Designing a minibinder against the regulator of liu genes

A lone phenylalanine sits in a loop of the binding site on the regulator of liu genes, among helices rich in leucine, isoleucine, lysine and arginine. The binder is a 68-residue miniprotein that meets this site mainly with two helices. Every structure and effect described here is computed, and none has been confirmed by experiment.

The target sequence: MSITYTISDLARELDITTRAIRFYEEQGLLSPERRGQERIYSPRDKVSLKLILRGKRIGFSLAECRELIELYDPDPSSGNQKQLNTMLEKIAERRAQLEQQLLDIEQMQLELDTAEERCRAALIKSYNKHTVET

The starting binder, which is the current lead at the outset: SFMTEEEIRSDLEDMEIYLRQVREEAREAAREGSEEARRRARRNLREAYFLVGIALILILLGAPPPSQ

Predicted structure:
Amino acid sequence: MSITYTISDLARELDITTRAIRFYEEQGLLSPERRGQERIYSPRDKVSLKLILRGKRIGFSLAECRELIELYDPDPSSGNQKQLNTMLEKIAERRAQLEQQLLDIEQMQLELDTAEERCRAALIKSYNKHTVET
Amino acid sequence: SFMTEEEIRSDLEDMEIYLRQVREEAREAAREGSEEARRRARRNLREAYFLVGIALILILLGAPPPSQ
């Protein structure tokens, strides 16, 4: 029993456009079966698509996502250790970038807290002025 | 923006569907397949575990940190 997906199924579930899915296919990242004018996507295609979306969500470019997917080397005698080290280096680079983004977000939250305090104080002052005059 | 619990669960379910399909194809090739079919099934299994491995790493990177 073969599970398959349409482009509409994938677009709806993942909240992306069909144009984006076709773009990833053009980049060689998805390999749907063609049945006349229809594209039939496999579970492999769905996992590959999710790989791209999750990589992009954490700051990887499309080219970087392609590098991660294409690191696979079917020859077990070739430098598997080299490929694993390359992946670890890319992960470490993205982790450091995410840590900097978290620091930036924390600073923005402090600035919002300050702005909120000032707005609330101004509202209280305006209310007290109105109440005293009555 | 961190992955939600539902997104993580859904991703894990799709990885399992993919692995189940490839494992089933490998069992079919072992029972009744030609030597070429068996080689293809082994190749597809290795690819599936590699892609699932990358997907698991990306989920870990996108998941919320443990509670502190």
């Amino acid at each position: 029993m073969s599970i398959t997906y349409t482009i509409s199924d994938l677009a709806r579930e993942l909240d992306i456009t069909t144009r984006a899915i076709r773009f990833y296919e053009e980049q060689g990242l998805l390999s749907p079966e063609r049945r006349g004018q229809e594209r039939i996507y496999s579970p492999r295609d769905k996992v590959s698509l999710k790989l791209i979306l999750r990589g992009k969500r954490i700051g990887f470019s499309l080219a970087e996502c392609r590098e991660l997917i294409e690191l696979y080397d079917p020859d077990p005698s070739s430098g598997n250790q080299k490929q694993l080290n390359t992946m670890l280096e890319k992960i470490a680079e993205r982790r450091a970038q995410l840590e900097q983004q978290l620091l930036d977000i924390e600073q923005m939250q402090l600035e919002l807290d300050t702005a909120e305090e000032r707005c609330r104080a101004a509202l209280i002052k305006s209310y007290n002025k109105h109440t005293v005059e009555t | 923006s961190f992955m939600t619990e539902e997104e993580i669960r859904s991703d894990l379910e799709d990885m399992e569907i993919y692995l189940r399909q490839v494992r089933e194809e490998a069992r079919e090739a072992a029972r009744e397949g030609s030597e070429e079919a068996r080689r293809r099934a082994r190749r597809n299994l290795r690819e599936a575990y590699f892609l699932v491995g990358i997907a698991l790493i990306l989920i870990l990177l996108g998941a919320p940190p443990p509670s502190q």

Each candidate is made from the current lead and compared with it. Edited residues always belong to the binder.

What happens with asparagine in place of Asp14, on the first helix? The predicted effect is strongly negative. Asp14 forms salt bridges with the target's Lys46 and Lys50, whereas asparagine manages a hydrogen bond and contact with Lys46 alone. Losing the charge apparently costs much more than is gained by relieving repulsion from the target's nearby Glu13.

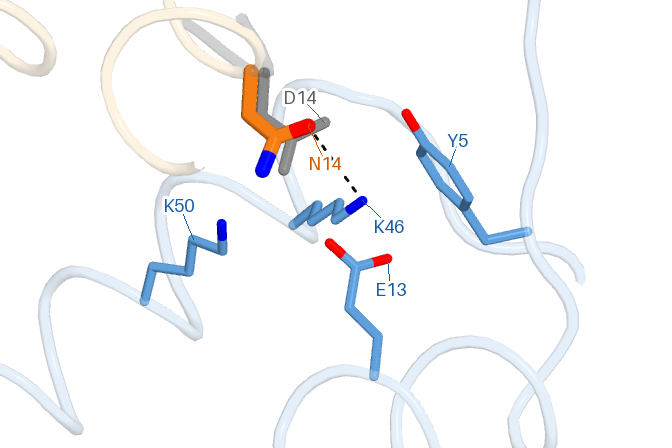
Asparagine in place of Asp14 near the target's Glu13, Lys46 and Lys50, with the old side chain gray, the new one orange and target residues blue. Throughout, dashed lines are the polar contacts of just the one model drawn; the discussion ignores those that don't recur across predictions.

How does the binder fare with glutamine in place of Asp11 and phenylalanine in place of Glu47? The predicted effect is negative, and the binder adopts a different pose. On the first helix, Gln11 gives up the salt bridges to the target's Lys50 and Arg54. On the second, Phe47 leaves the target's Arg44 and Tyr72 for Arg94. Either lost charge could be responsible.

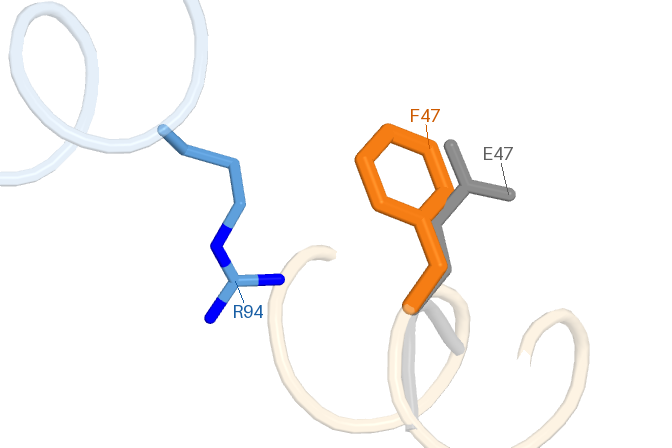
Phenylalanine in place of Glu47 near the target's Arg94, with the old binder laid onto the new pose.

What about histidine in place of Arg46 and valine in place of Ile57, both on the second helix? The pair has a neutral predicted effect. Histidine keeps the contact with the target's Tyr72. The shorter valine trades the target's Met87 for Ile91, which the binder's Leu61 stops touching, so hydrophobic contact seems merely rearranged.

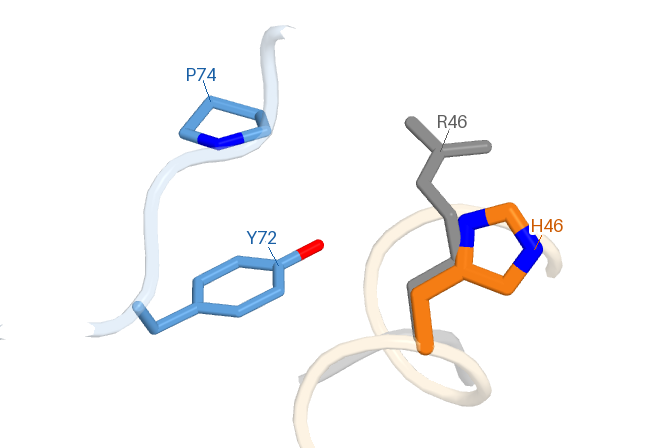
Histidine in place of Arg46 beside the target's Tyr72 and Pro74.

What comes of phenylalanine in place of Tyr18 and leucine in place of Ile54? The predicted effect is neutral. Phe18 lies against the target's Pro43, Arg44 and Val47 just as tyrosine does, suggesting that the hydroxyl is dispensable. Leu54 keeps the target's Leu51 and Met87 and adds Leu68 and Ile69, yet the wider contact brings no net gain.

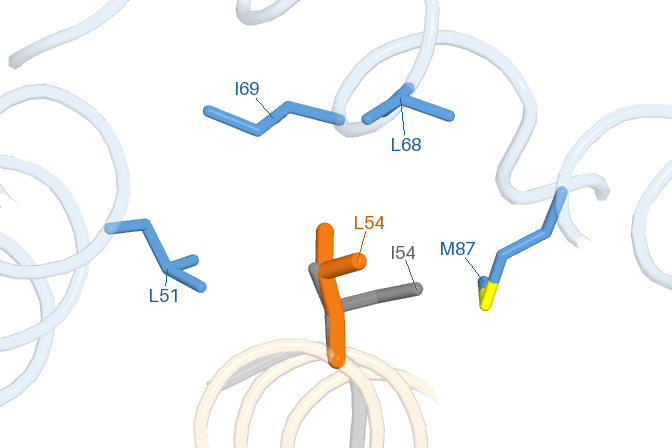
Leucine in place of Ile54 among the target's Leu51, Leu68, Ile69 and Met87.

How do asparagine in place of Phe50 and tyrosine in place of Leu58 affect the second helix's grip? Their combined predicted effect is neutral. Asn50 holds on to the target's Leu71 but loses Tyr72. Tyr58 keeps the target's Leu51, Gly55 and Phe60 while also reaching Arg54, Ile58 and Leu68. A loss and a gain may cancel, or neither edit may matter much.

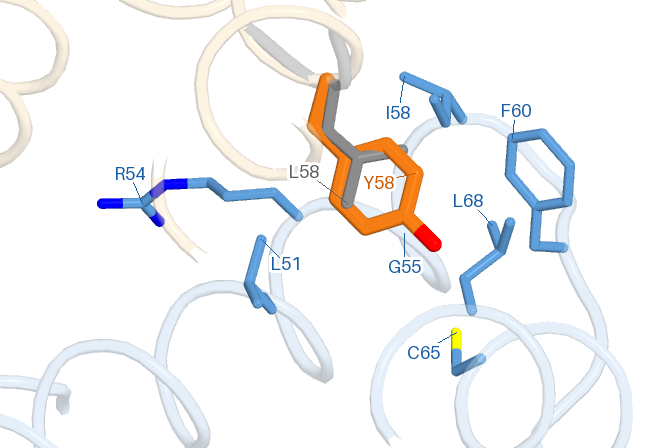
Tyrosine in place of Leu58 near the target's Leu51, Arg54, Ile58, Phe60 and Leu68, with the old binder laid onto the new pose.

What does methionine in place of Phe50 do on its own? Here the predicted effect is neutral. Methionine covers the target's Leu71 and Tyr72 as the ring does, and the binder's Ile54 picks up Leu71 too. A flexible hydrophobic chain seems an adequate substitute along this target loop.

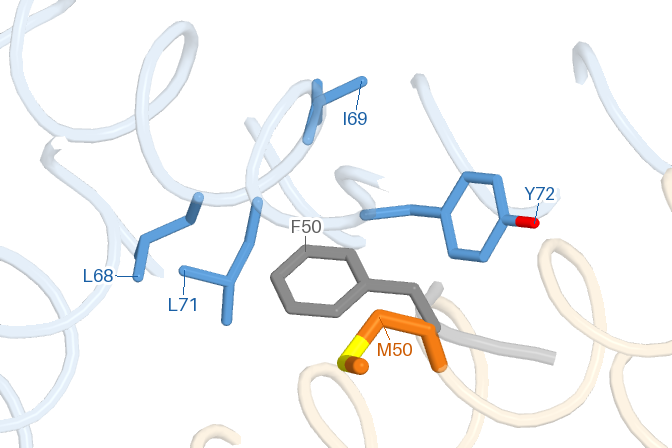
Methionine in place of Phe50 beside the target's Leu68, Ile69, Leu71 and Tyr72.

What follows from isoleucine in place of Arg43 and phenylalanine in place of Leu61, both on the second helix? The predicted effect is negative. Position 43 only grazes the target's Tyr72 in either form, and Phe61 meets the target's Ile58 and Ile91 as leucine does. These contacts do not explain the decline, though the rigid ring might fit less comfortably.

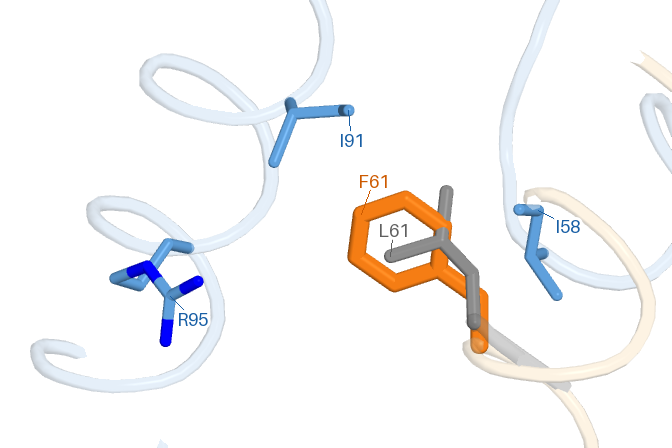
Phenylalanine in place of Leu61 near the target's Ile58, Ile91 and Arg95.

Consider alanine in place of Gln21 and aspartate in place of Leu51: what results? The predicted effect is strongly negative, and the binder can no longer be placed reliably. In the current lead, Gln21 rests on the target's Pro43, and the binder's Leu51 lies against the target's Arg44 and Leu51. Burying a carboxylate in a hydrophobic contact is the likelier problem, but the edits are not tested separately.

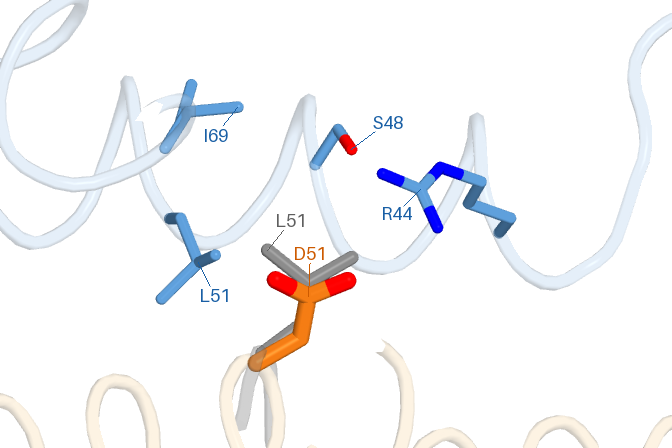
Aspartate in place of Leu51 near the target's Arg44, Ser48, Leu51 and Ile69.

What is the result of arginine in place of Met3, in the opening loop, and valine in place of Glu24, on the first helix? The predicted effect is neutral. Arg3 leaves the target's Arg54 and sits near the like-charged Arg57, which loses its hydrogen bonds to the backbone of the binder's Ser1 and Phe2. The binder's Glu7 gains a salt bridge to Arg54, perhaps compensating. Position 24 is peripheral either way.

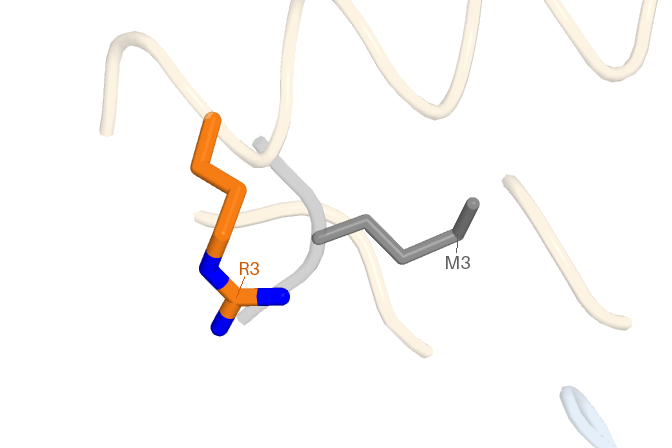
Arginine in place of Met3, with the old binder laid onto the new pose and no target residue near enough to draw.

What if asparagine in place of Asp14 comes with isoleucine in place of Leu51? A large negative effect is predicted. Asn14 again forfeits the salt bridges to the target's Lys46 and Lys50, while Ile51 keeps the target's Arg44 but loses its Leu51. Since the asparagine edit is very costly alone, this candidate says little about isoleucine.

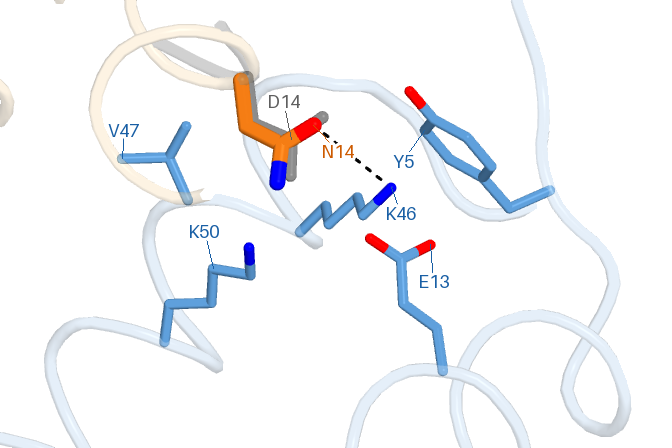
Asparagine in place of Asp14 near the target's Glu13, Lys46, Val47 and Lys50.

How does the design respond to asparagine in place of Glu47 and arginine in place of Leu58? The predicted effect is sharply negative, leaving the binder's position uncertain. The first edit removes the acid that pairs with the target's Arg44. The second puts a positive charge where leucine meets the target's Leu51, Gly55 and Phe60, close to Arg54. Both are plausible causes.

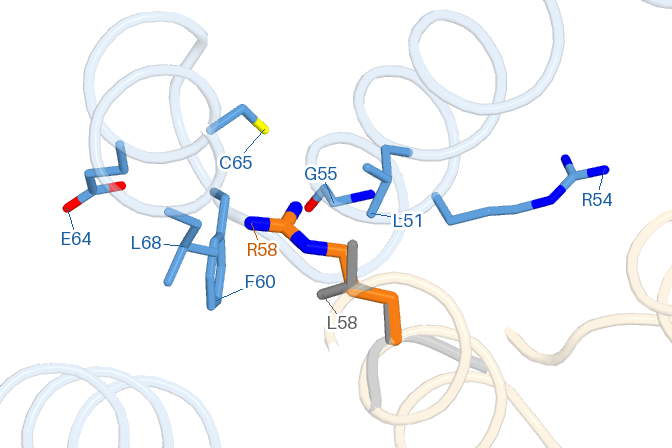
Arginine in place of Leu58 near the target's Leu51, Arg54, Gly55 and Phe60, with the variant laid onto the earlier design's pose.

What does histidine in place of Phe50 do? The predicted effect is positive, and this candidate becomes the current lead. Histidine stays against the target's Leu71, loosens its contact with Tyr72 and forms a hydrogen bond to the backbone of Leu68. Neither methionine nor asparagine shows that bond, so the gain probably comes from a ring that holds a polar group in the right spot.

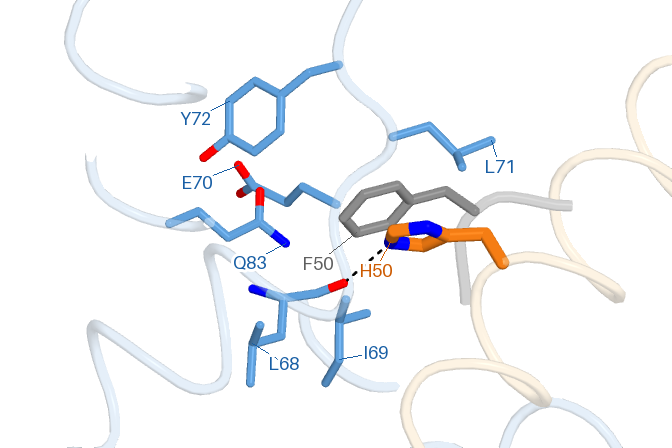
Histidine in place of Phe50 beside the target's Leu68, Ile69, Leu71 and Tyr72.

With His50 carried forward, what about phenylalanine in place of Leu58 and leucine in place of Gly62? Together they have a positive predicted effect and give the new current lead. Phe58 keeps the target's Leu51, Arg54, Gly55 and Phe60 and adds Ile58 and Leu68. Where glycine hardly reaches the target, Leu62 lies across its Arg54, Arg57 and Ile58. More hydrophobic surface is probably buried, but neither edit can claim the credit alone, especially as the earlier Tyr58 makes similar contacts in a neutral candidate.

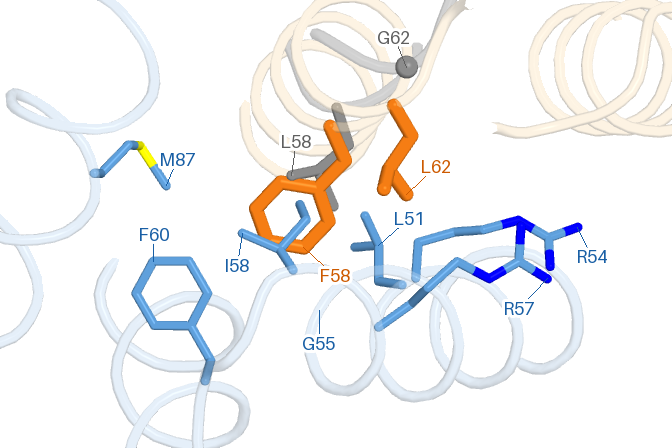
Phenylalanine in place of Leu58 and leucine in place of Gly62 among the target's Leu51, Arg54, Arg57, Ile58 and Phe60.

Building on His50, Phe58 and Leu62, what do isoleucine in place of Met15 and tryptophan in place of Tyr18 bring? Their predicted effect is negative. Position 15 still only brushes the target's Val47, and Trp18 meets the same Pro43, Arg44 and Val47 as tyrosine. The binder's Leu51 loses the target's Arg44, which may reflect crowding by the larger ring, although Ile15 could also contribute.

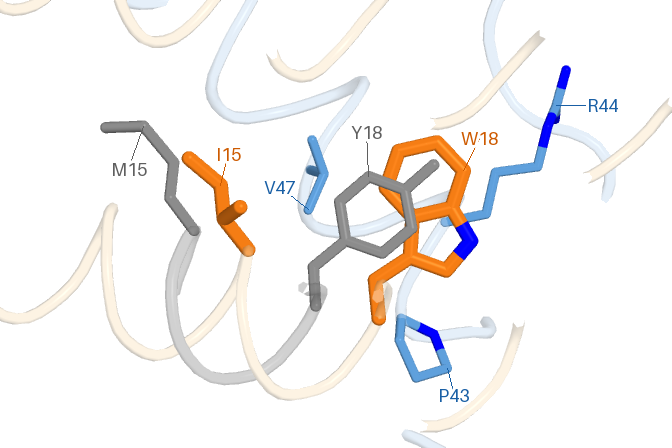
Tryptophan in place of Tyr18 and isoleucine in place of Met15 near the target's Pro43, Arg44 and Val47.

How do glutamate in place of Arg43 and isoleucine in place of Leu51 fare? The predicted effect is neutral. Glu43 drops a marginal contact with the target's Tyr72. Ile51 retains the target's Arg44 and Ile69 but not its Leu51. This tolerance suggests that the earlier candidate carrying Ile51 suffers mainly from its Asn14.

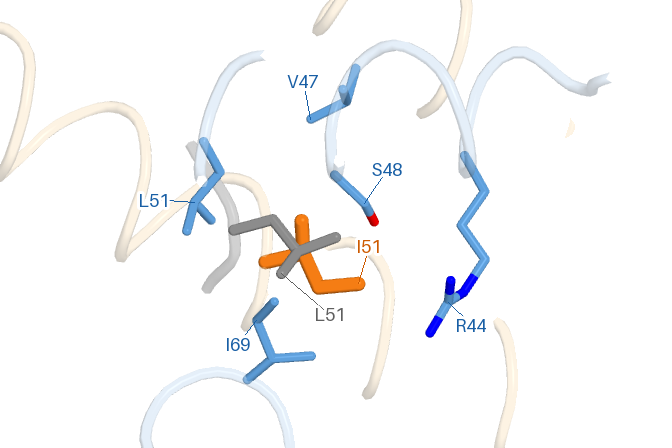
Isoleucine in place of Leu51 near the target's Arg44, Val47, Leu51 and Ile69.

What changes with leucine in place of Ala55, on the second helix? In predicted effect, the edit is neutral. Alanine touches the target's Leu51, whereas leucine reaches Lys50 and Arg54 instead. The extra bulk seems to fit, but it only exchanges one contact for others.

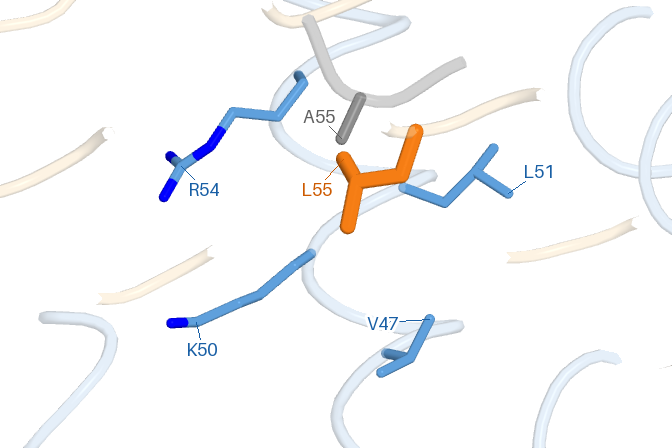
Leucine in place of Ala55 near the target's Val47, Lys50, Leu51 and Arg54.

What does glutamate in place of Arg43 do by itself? The predicted effect is neutral. Arginine only skims the target's Tyr72, and glutamate finds no lasting partner. The charge reversal probably goes unnoticed because this position lies at the rim of the interface.

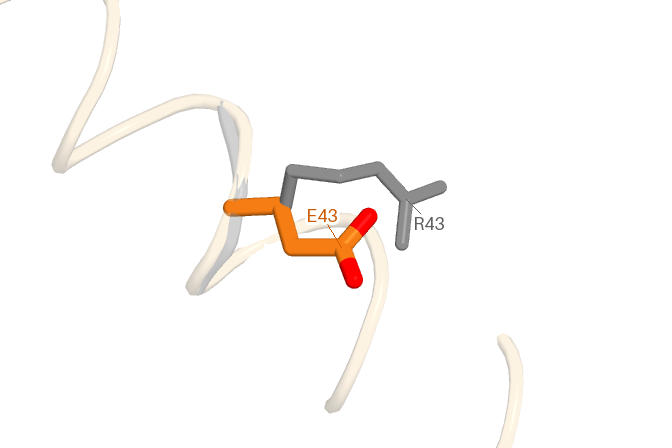
Glutamate in place of Arg43, with the old binder laid onto the new pose and no target residue near enough to draw.

What happens with tyrosine in place of Asp11? The predicted effect is strongly negative. The ring lies against the target's Lys50 and Arg54 but cannot replace aspartate's salt bridges to them, and the binder's Phe58 loses the target's Phe60. Taken with the Gln11 candidate, this suggests that the position needs a negative charge.

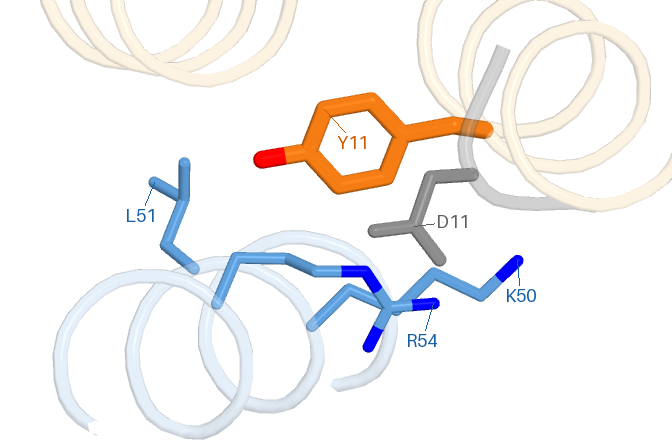
Tyrosine in place of Asp11 near the target's Lys50, Leu51 and Arg54.

What about arginine in place of Glu7, on the first helix? A negative effect is predicted. In the current lead, Glu7 forms salt bridges with the target's Arg54 and Arg57. Arginine loses these and brings its own positive charge close to Arg57, presumably turning attraction into repulsion.

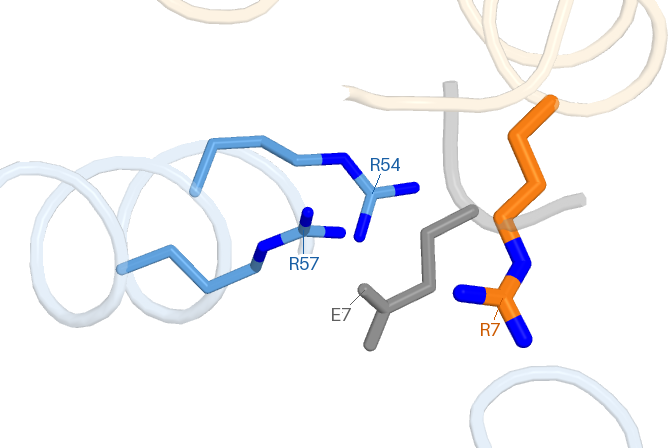
Arginine in place of Glu7 beside the target's Arg54 and Arg57.

The best design overall carries histidine in place of Phe50, phenylalanine in place of Leu58 and leucine in place of Gly62. It is predicted to bind far better than the starting binder, with a confidently modelled interface.

Its sequence: SFMTEEEIRSDLEDMEIYLRQVREEAREAAREGSEEARRRARRNLREAYHLVGIALIFILLLAPPPSQ

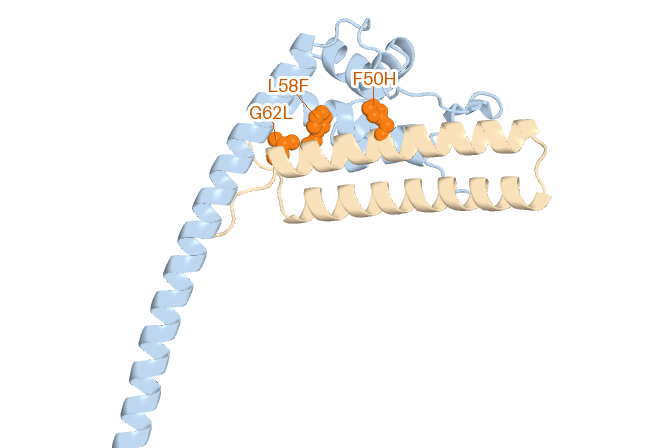
The whole final complex, with the target pale blue, the binder pale orange and the side chains that differ from the start as orange spheres.

For this target, the predictions favor a binder with an acidic first helix and a largely hydrophobic second one. Glu7, Asp11 and Asp14 pair with the target's Lys46, Lys50, Arg54 and Arg57, and the two aspartates look especially important. Glu47 pairs with the target's Arg44 and also seems worth keeping, although it is never edited alone. At position 18, tyrosine or phenylalanine suits the target's Pro43, Arg44 and Val47.

Along the second helix, the predictions favor histidine at position 50, where it can reach the backbone of the target's Leu68, and leucine or isoleucine at 51 and 54. They favor Phe58 together with Leu62 over the target's Arg54, Ile58 and Phe60, while positions 43, 46, 55 and 57 tolerate the edits tried. Above all, they argue against neutralizing or reversing the first helix's interface acids. Less certainly, because these edits come in pairs, they also argue against a charge at 51 or 58, tryptophan at 18 and phenylalanine at 61.